Tuning a minibinder against a YkgJ family protein

The target is a YkgJ family cysteine cluster protein from Ferruginibacter, possibly a single domain of it. Its binding site spans helices, strands and loops, mixing hydrophobic side chains with charged and polar ones.

Target sequence: MQTVITDRNFIKIQAEHKLDENDNFRYYLRKIDSDLLDEKVHALTKKITPQIDCTKCGACCKQLMINVTNEENVRVAKQLNLSADTFKEKYLEESLQGKMIMNTIPCHFLNDNKCTIYKDRFTECRAFPHLHENDFKRRLFGTLIHYSMCPIIYNVIEALKEEIGFIN

Starting minibinder, 69 residues: GMSERIKKWAAIAREDDPDWPVFATFVYQYVVERKGGRPFDKDELLRLLEAAKTDPGAMEPLLAFIESV

Folding the sequences together gives this model.
């Protein structure tokens, strides 16, 4: 299937219906050679990602806990004409895991489904959903838990099922 | 619904050490979203998540916490 699905409600409904199917798929994928799986996922990601406009989606900004490094704190604070300490006090807090995170969900920088600092967005926002990275097999759980949220993940996973002949 | 999904994901996440922190982060995100800015006991959530990591029987208190918030 070449047409991408971007309707957020449709994706959520499909994810609910496909919970068991996706668990079976996760198990199926664990049997496939990791390098071969990465090649297939990277190719699908390259094909699908350009068809989805993340500046119109906003799903990550609405739902993810966003990790922020010290370097990013300094960088984005500068863009906003704030000191790093002021930015940290205003926008950041410590997570359960001891990392700095944006102190609200939805993110402070979300406006009308668009990131107001998109050009300078945090590394985690830029890297998510990590489908371009190696070792996709090690990240299967994290990928599938976000299947209901991210249109890129949804479409890549569904195309992968078809490409490798997965039958539930 | 969501209680059954969380229970299933916890079972999957126990299979592999790297997956439990991902699950815990998801639960945290879900609780924060449900509270909509209202406070909740983060230390209690952490304790419940740690107990549930090794003991499936600890899922009931975790799910009750999630529902109560």
């Amino acid at each position: 299937m070449q047409t991408v699905i971007t309707d957020r409600n449709f994706i959520k409904i499909q994810a609910e219906h496909k919970l068991d199917e996706n668990d079976n798929f996760r198990y199926y994928l664990r049997k496939i050679d990791s390098d071969l799986l990465d090649e297939k996922v990277h190719a699908l990601t390259k094909k699908i990602t350009p068809q989805i406009d993340c500046t119109k989606c906003g799903a990550c900004c609405k739902q993810l806990m966003i990790n922020v490094t010290n370097e990013e704190n300094v960088r984005v604070a500068k863009q906003l004409n704030l000191s790093a300490d002021t930015f940290k006090e205003k926008y950041l807090e410590e997570s359960l895991q001891g990392k700095m995170i944006m102190n609200t969900i939805p993110c402070h920088f979300l406006n009308d489904n668009k990131c107001t600092i998109y050009k300078d967005r945090f590394t985690e926002c830029r890297a998510f959903p990590h489908l371009h990275e190696n070792d996709f097999k090690r990240r299967l759980f994290g990928t599938l838990i976000h299947y209901s949220m991210c249109p890129i993940i949804y479409n890549v996973i569904e195309a992968l099922k078809e490409e490798i002949g997965f039958i539930n | 619904g969501m209680s059954e999904r969380i229970k299933k994901w916890a079972a999957i996440a126990r299979e592999d050490d790297p997956d439990w922190p991902v699950f815990a982060t998801f639960v945290y995100q879900y609780v924060v979203e449900r509270k909509g800015g209202r406070p909740f006991d983060k230390d209690e959530l952490l304790r419940l998540l740690e107990a549930a990591k090794t003991d499936p029987g600890a899922m009931e208190p975790l799910l009750a916490f999630i529902e109560s918030v």

The binder's first helix lies against target Leu19, Phe141 and Ile145. Its second runs from Phe141 across to Met65 and Ile105, and its third reaches Glu93.

Each trial mutates the best design so far, called the reference, and is compared with it. All structures and binding effects here, however plausible, are computed rather than measured.

Q: What does E33Q do to a second-helix glutamate that has no lasting contact with the target?

A: Predicted binding is improved, and E33Q joins the reference. Gln33 rests against target Ile105, while binder Gln29 gains a hydrogen bond to target His146. A neutral amide probably sits more comfortably beside a hydrophobic side chain than a carboxylate does.

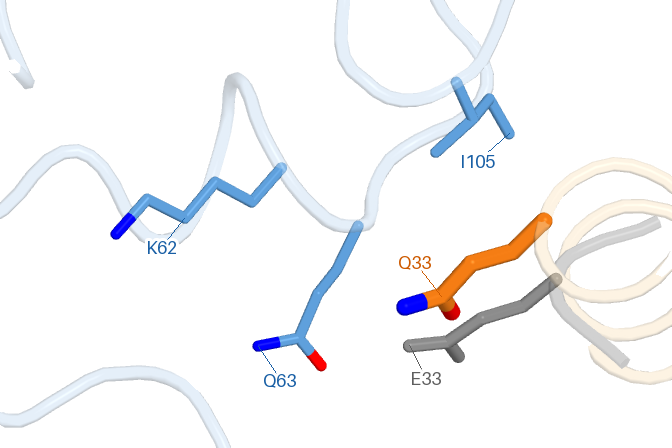
E33Q, with the old side chain in gray, the new one in orange, and target Lys62, Gln63 and Ile105 in blue. Dashes in these pictures mark polar contacts in a single prediction; the discussion ignores those that don't recur across predictions.

Q: In the first helix, Arg5 touches target Glu16 and Leu19 and hydrogen-bonds to Ser148. In the second, Pro21 grazes target Gln97 and Gln33 meets Ile105. What follows from R5L+P21M+Q33N?

A: Predicted binding is essentially unchanged, so the reference stays. Leu5 keeps only target Leu19, Met21 reaches Leu96 and Gln97, and Asn33 still meets Ile105. Gains and losses may cancel.

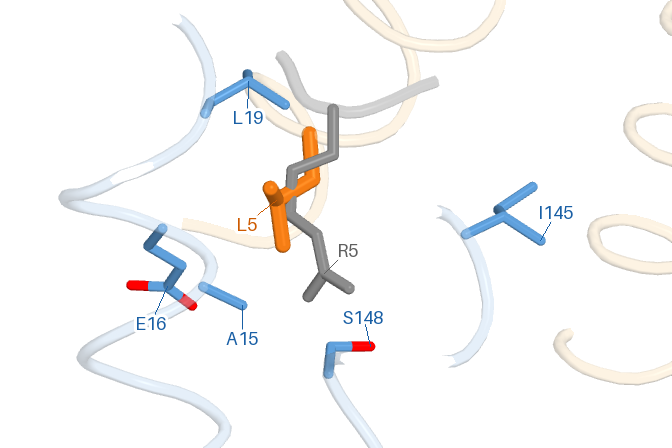
R5L beside target Glu16, Leu19 and Ser148.

Q: Second-helix Tyr28 lies against target Met65, Leu96 and Ile101 and hydrogen-bonds to Glu93. How does Y28K fare?

A: It comes out far behind in the prediction and is dropped. The binder cannot be placed reliably, so there are no contacts to explain why. A positive charge may be poorly tolerated on this largely hydrophobic patch, even with Glu93 nearby.

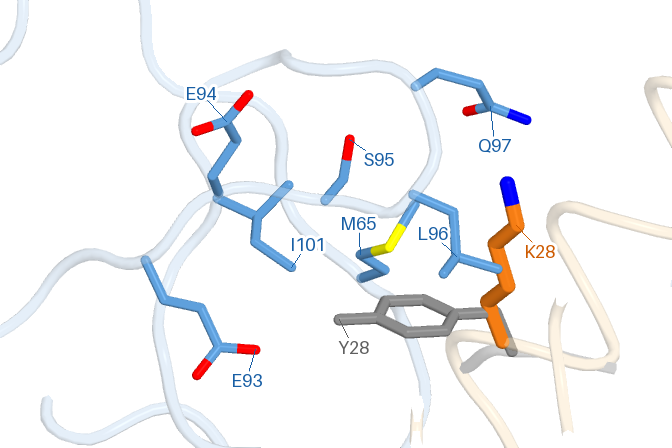
Y28K laid onto the reference pose, near target Met65, Glu93, Leu96 and Ile101.

Q: What about F26L, at a second-helix ring that leans on target Ile145?

A: The modelled interaction gets weaker, and Phe26 stays. Leucine still touches Ile145 and also reaches target His146, so contact alone is not enough. The larger, flat ring may fill the space better.

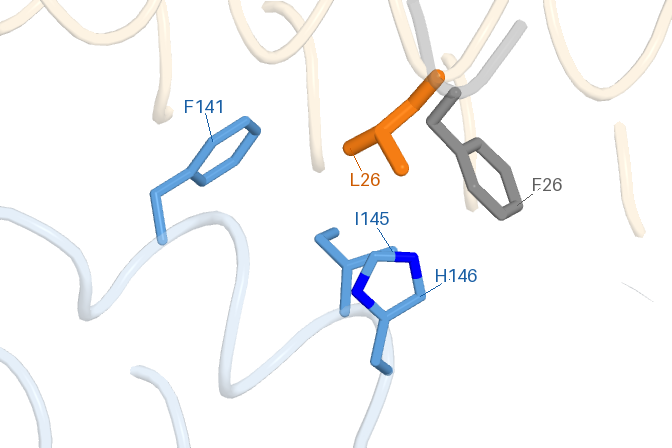
F26L with target Phe141, Ile145 and His146.

Q: First-helix Lys8 forms salt bridges with target Asp20 and Asp23, and Ile12 touches Asp23, Arg26 and Phe141. Second-helix Gln29 hydrogen-bonds to target His146 and the backbone of Gln63 and Met65. What does K8R+I12D+Q29K do?

A: Predicted binding is greatly reduced, and the set is discarded. The binder shifts: Arg8 lacks the salt bridges, Asp12 sits near the like charge of target Asp20, and Lys29 trades the old hydrogen bonds for one to target Asn67. Charge repulsion and lost backbone bonds are both plausible causes, but no mutation can be singled out.

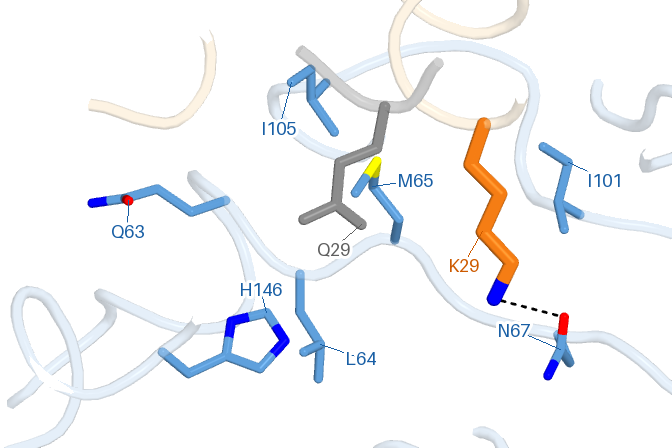
Q29K among target Gln63, Met65, Asn67 and His146.

Q: Pro18, early in the second helix, makes no consistent contact with the target. What happens with P18E?

A: Predicted binding is stronger, making this the new reference. Glu18 forms a salt bridge with target Arg138, which likely helps by giving an idle position a complementary charge.

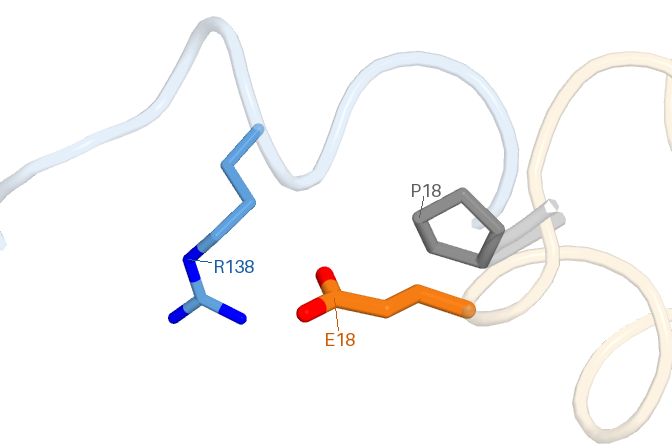
P18E and target Arg138.

Q: Second-helix Thr25 hydrogen-bonds to target Gln97. What is the effect of T25A?

A: The prediction hardly moves, and the reference stands. Ala25 has no persistent target contact, suggesting that the hydrogen bond contributes little, perhaps because water can replace it.

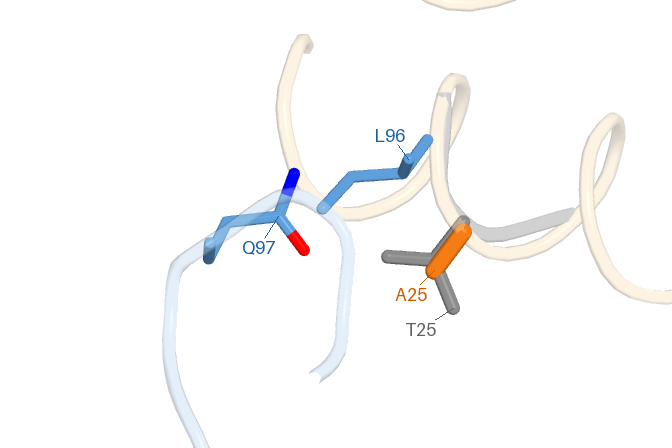
T25A near target Leu96 and Gln97.

Q: How does K8Q fare, given that first-helix Lys8 now touches target Leu19 and pairs with Asp20?

A: Predicted binding is about the same, so Lys8 remains. Glutamine keeps the Leu19 contact without the salt bridge, which therefore looks dispensable.

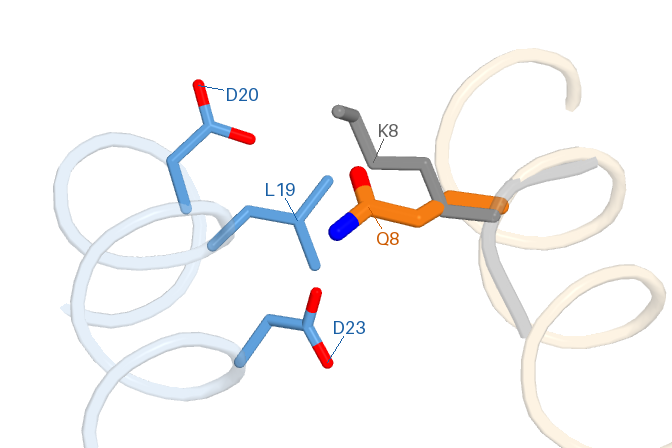
K8Q beside target Leu19, Asp20 and Asp23.

Q: In the second helix, Val22 touches target Phe141, and Tyr28 meets Met65, Leu96 and Glu93. Third-helix Leu46 also rests on Leu96. What comes of V22T+Y28E+L46A?

A: The variant draws roughly level in the prediction and is not adopted. Thr22, similar in shape to valine, keeps Phe141, while Ala46 only brushes Leu96. Glu28 lies against target Met65, Ser95 and Leu96 and hydrogen-bonds to the Leu96 backbone, which may offset losing the ring.

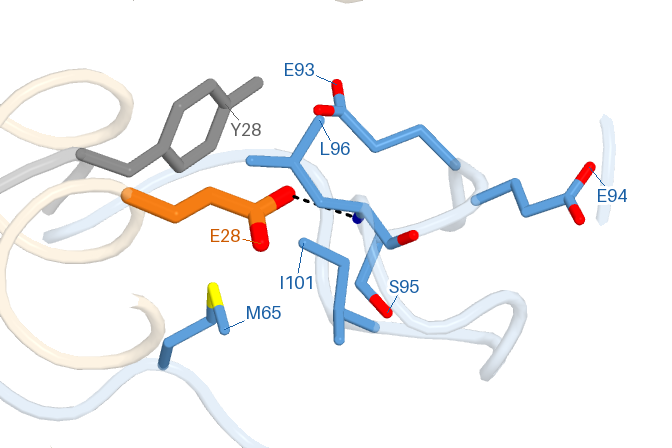
Y28E with target Met65, Glu93, Ser95 and Leu96.

Q: Second-helix Asp19 sits against target Phe141, and Val32 against Met65 and Ile105, while third-helix Leu46 touches Leu96. What does D19L+V32L+L46A bring?

A: The modelled interaction gets stronger, and all three mutations are carried forward. Each position keeps its partners, although the bridge from binder Glu18 to target Arg138 disappears. Leucine plausibly suits an aromatic neighbor better than aspartate does, and Leu32 may fill its hydrophobic site more fully, but the trial does not separate these effects.

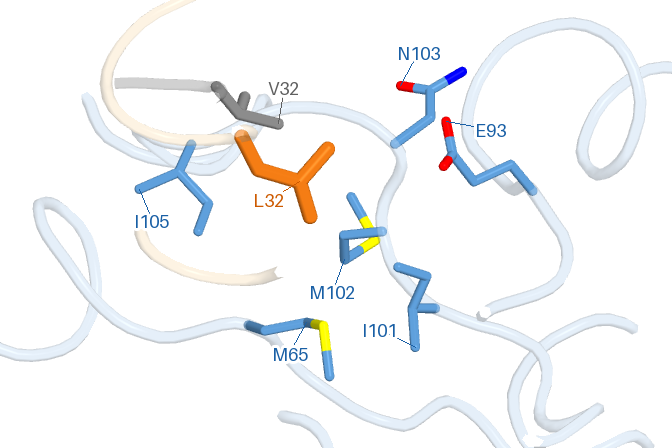
V32L near target Met65, Ile101 and Ile105.

Q: Binder Tyr28 now covers target Met65, Ser95, Leu96 and Ile101, with hydrogen bonds to Glu93 and the Glu94 backbone. What does Y28H change?

A: Predicted binding is effectively unchanged, and tyrosine stays. Histidine retains Met65, Ser95 and Leu96 but loses the hydrogen bonds, suggesting that covering this patch matters more than those bonds do.

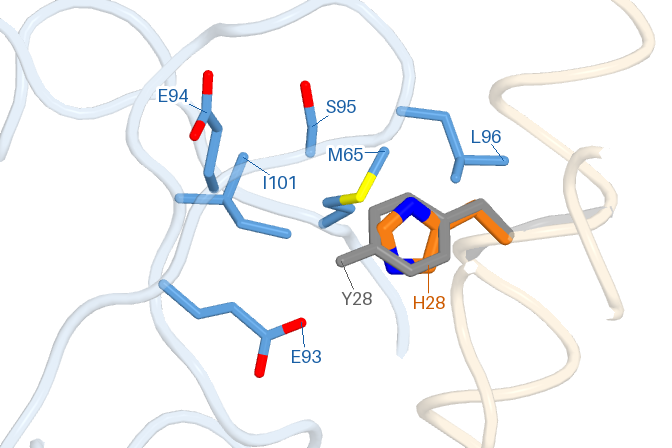
Y28H with target Met65, Glu93, Ser95 and Leu96.

Q: First-helix Ala13 is tucked against target Phe141. How does A13E turn out?

A: Predicted binding is much weaker, so alanine is kept. Glu13 still touches Phe141 and gains a salt bridge to target Arg26, but binder Ile12 loses its contacts with target Asp23 and Phe141. The larger, charged side chain probably disrupts packing that the bridge cannot make up for.

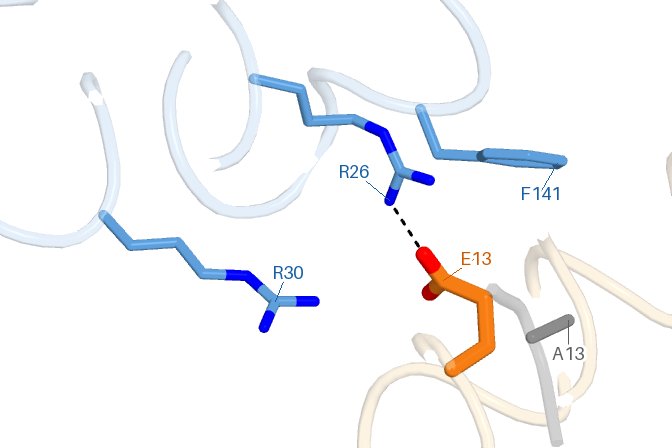
A13E beside target Arg26, Arg30 and Phe141.

Q: Third-helix Lys42 forms a salt bridge with target Glu93, hydrogen-bonds to the Glu94 backbone and touches Leu96. What about K42H?

A: The modelled interaction holds about steady, and the reference is retained. His42 keeps only Leu96. Either the polar links count for little, or gains elsewhere compensate, such as binder Glu18 pairing again with target Arg138.

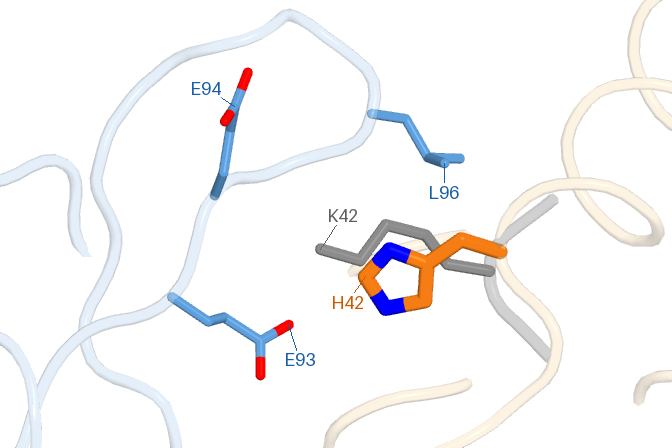
K42H near target Glu93, Glu94 and Leu96.

Q: Binder Phe26 rests on target Ile145, loop residue Gly36 skims Thr104 and Ile105, and third-helix Leu49 just reaches Leu96. What results from F26V+G36A+L49P?

A: This variant falls far behind in the prediction and is set aside. No dependable binding arrangement emerges. Valine removes the ring, proline tends to break helices, and alanine may strain a loop shaped around glycine, so any of them could contribute.

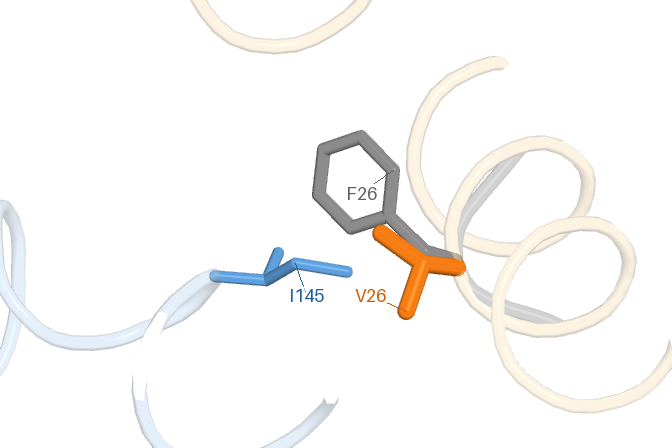
F26V and target Ile145.

Q: Second-helix Val22 contacts target Phe141. What does V22L do?

A: Predicted binding is reduced, and valine stays. Leucine touches the same ring, so the contacts do not explain the drop. Since threonine is tolerated in an earlier combination, the position may prefer a compact side chain that branches close to the backbone.

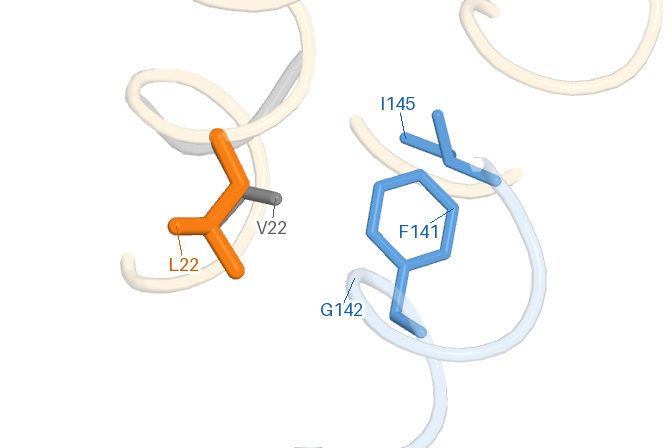
V22L with target Phe141, Gly142 and Ile145.

Q: First-helix Trp9 lies against target Leu19, Phe141 and Ile145, whereas Arg34 and Lys53, in the second and third helices, have no stable target contact. How does W9F+R34K+K53R fare?

A: Predicted binding is nearly unchanged, and the set is not taken up. Phe9 keeps the same partners, and Lys34 and Arg53 stay off the interface. A smaller aromatic ring appears sufficient here.

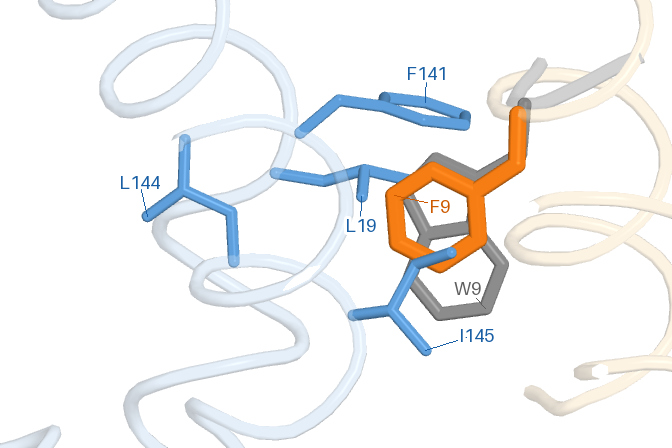
W9F among target Leu19, Phe141, Leu144 and Ile145.

The best design overall carries P18E+D19L+V32L+E33Q+L46A. Its predicted binding is much stronger than that of the starting design, and its interface is modelled with confidence.

Final sequence: GMSERIKKWAAIAREDDELWPVFATFVYQYVLQRKGGRPFDKDELARLLEAAKTDPGAMEPLLAFIESV

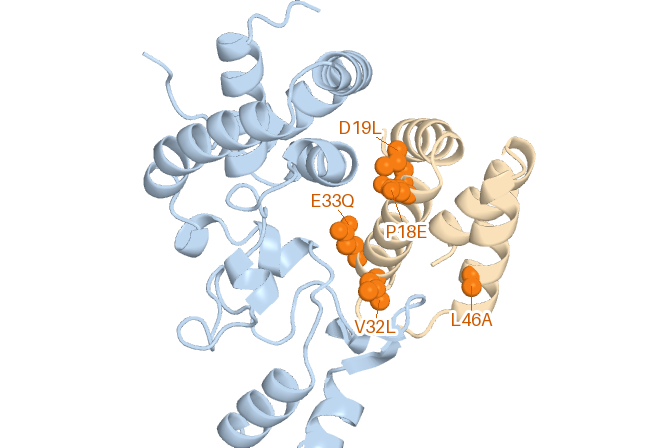
The final complex, with the target in pale blue, the binder in pale orange, and side chains that differ from the start as orange spheres.

The predictions favor a binder that fits hydrophobic side chains closely around target Phe141 and Ile145. On the binder, that means an aromatic ring at position 9, Ile12, a small Ala13, Leu19, a compact Val22, and the rings of Phe23 and Phe26. Across the site, the favored design sets Leu32 and a neutral Gln33 against target Ile105, with Gln29 hydrogen-bonding to the backbone of target Met65. Binder position 28 covers target Met65 and Leu96, using tyrosine, histidine or, in one combination, glutamate.

Glutamate at binder position 18, within reach of target Arg138, helps in the prediction, while the polar links at positions 8, 25 and 42 look individually replaceable. The predictions argue against glutamate at 13, leucine at 22 or 26, and lysine at 28. Aspartate at 12, lysine at 29 and proline within the third helix also deserve caution, though the evidence against them comes only from combined mutations.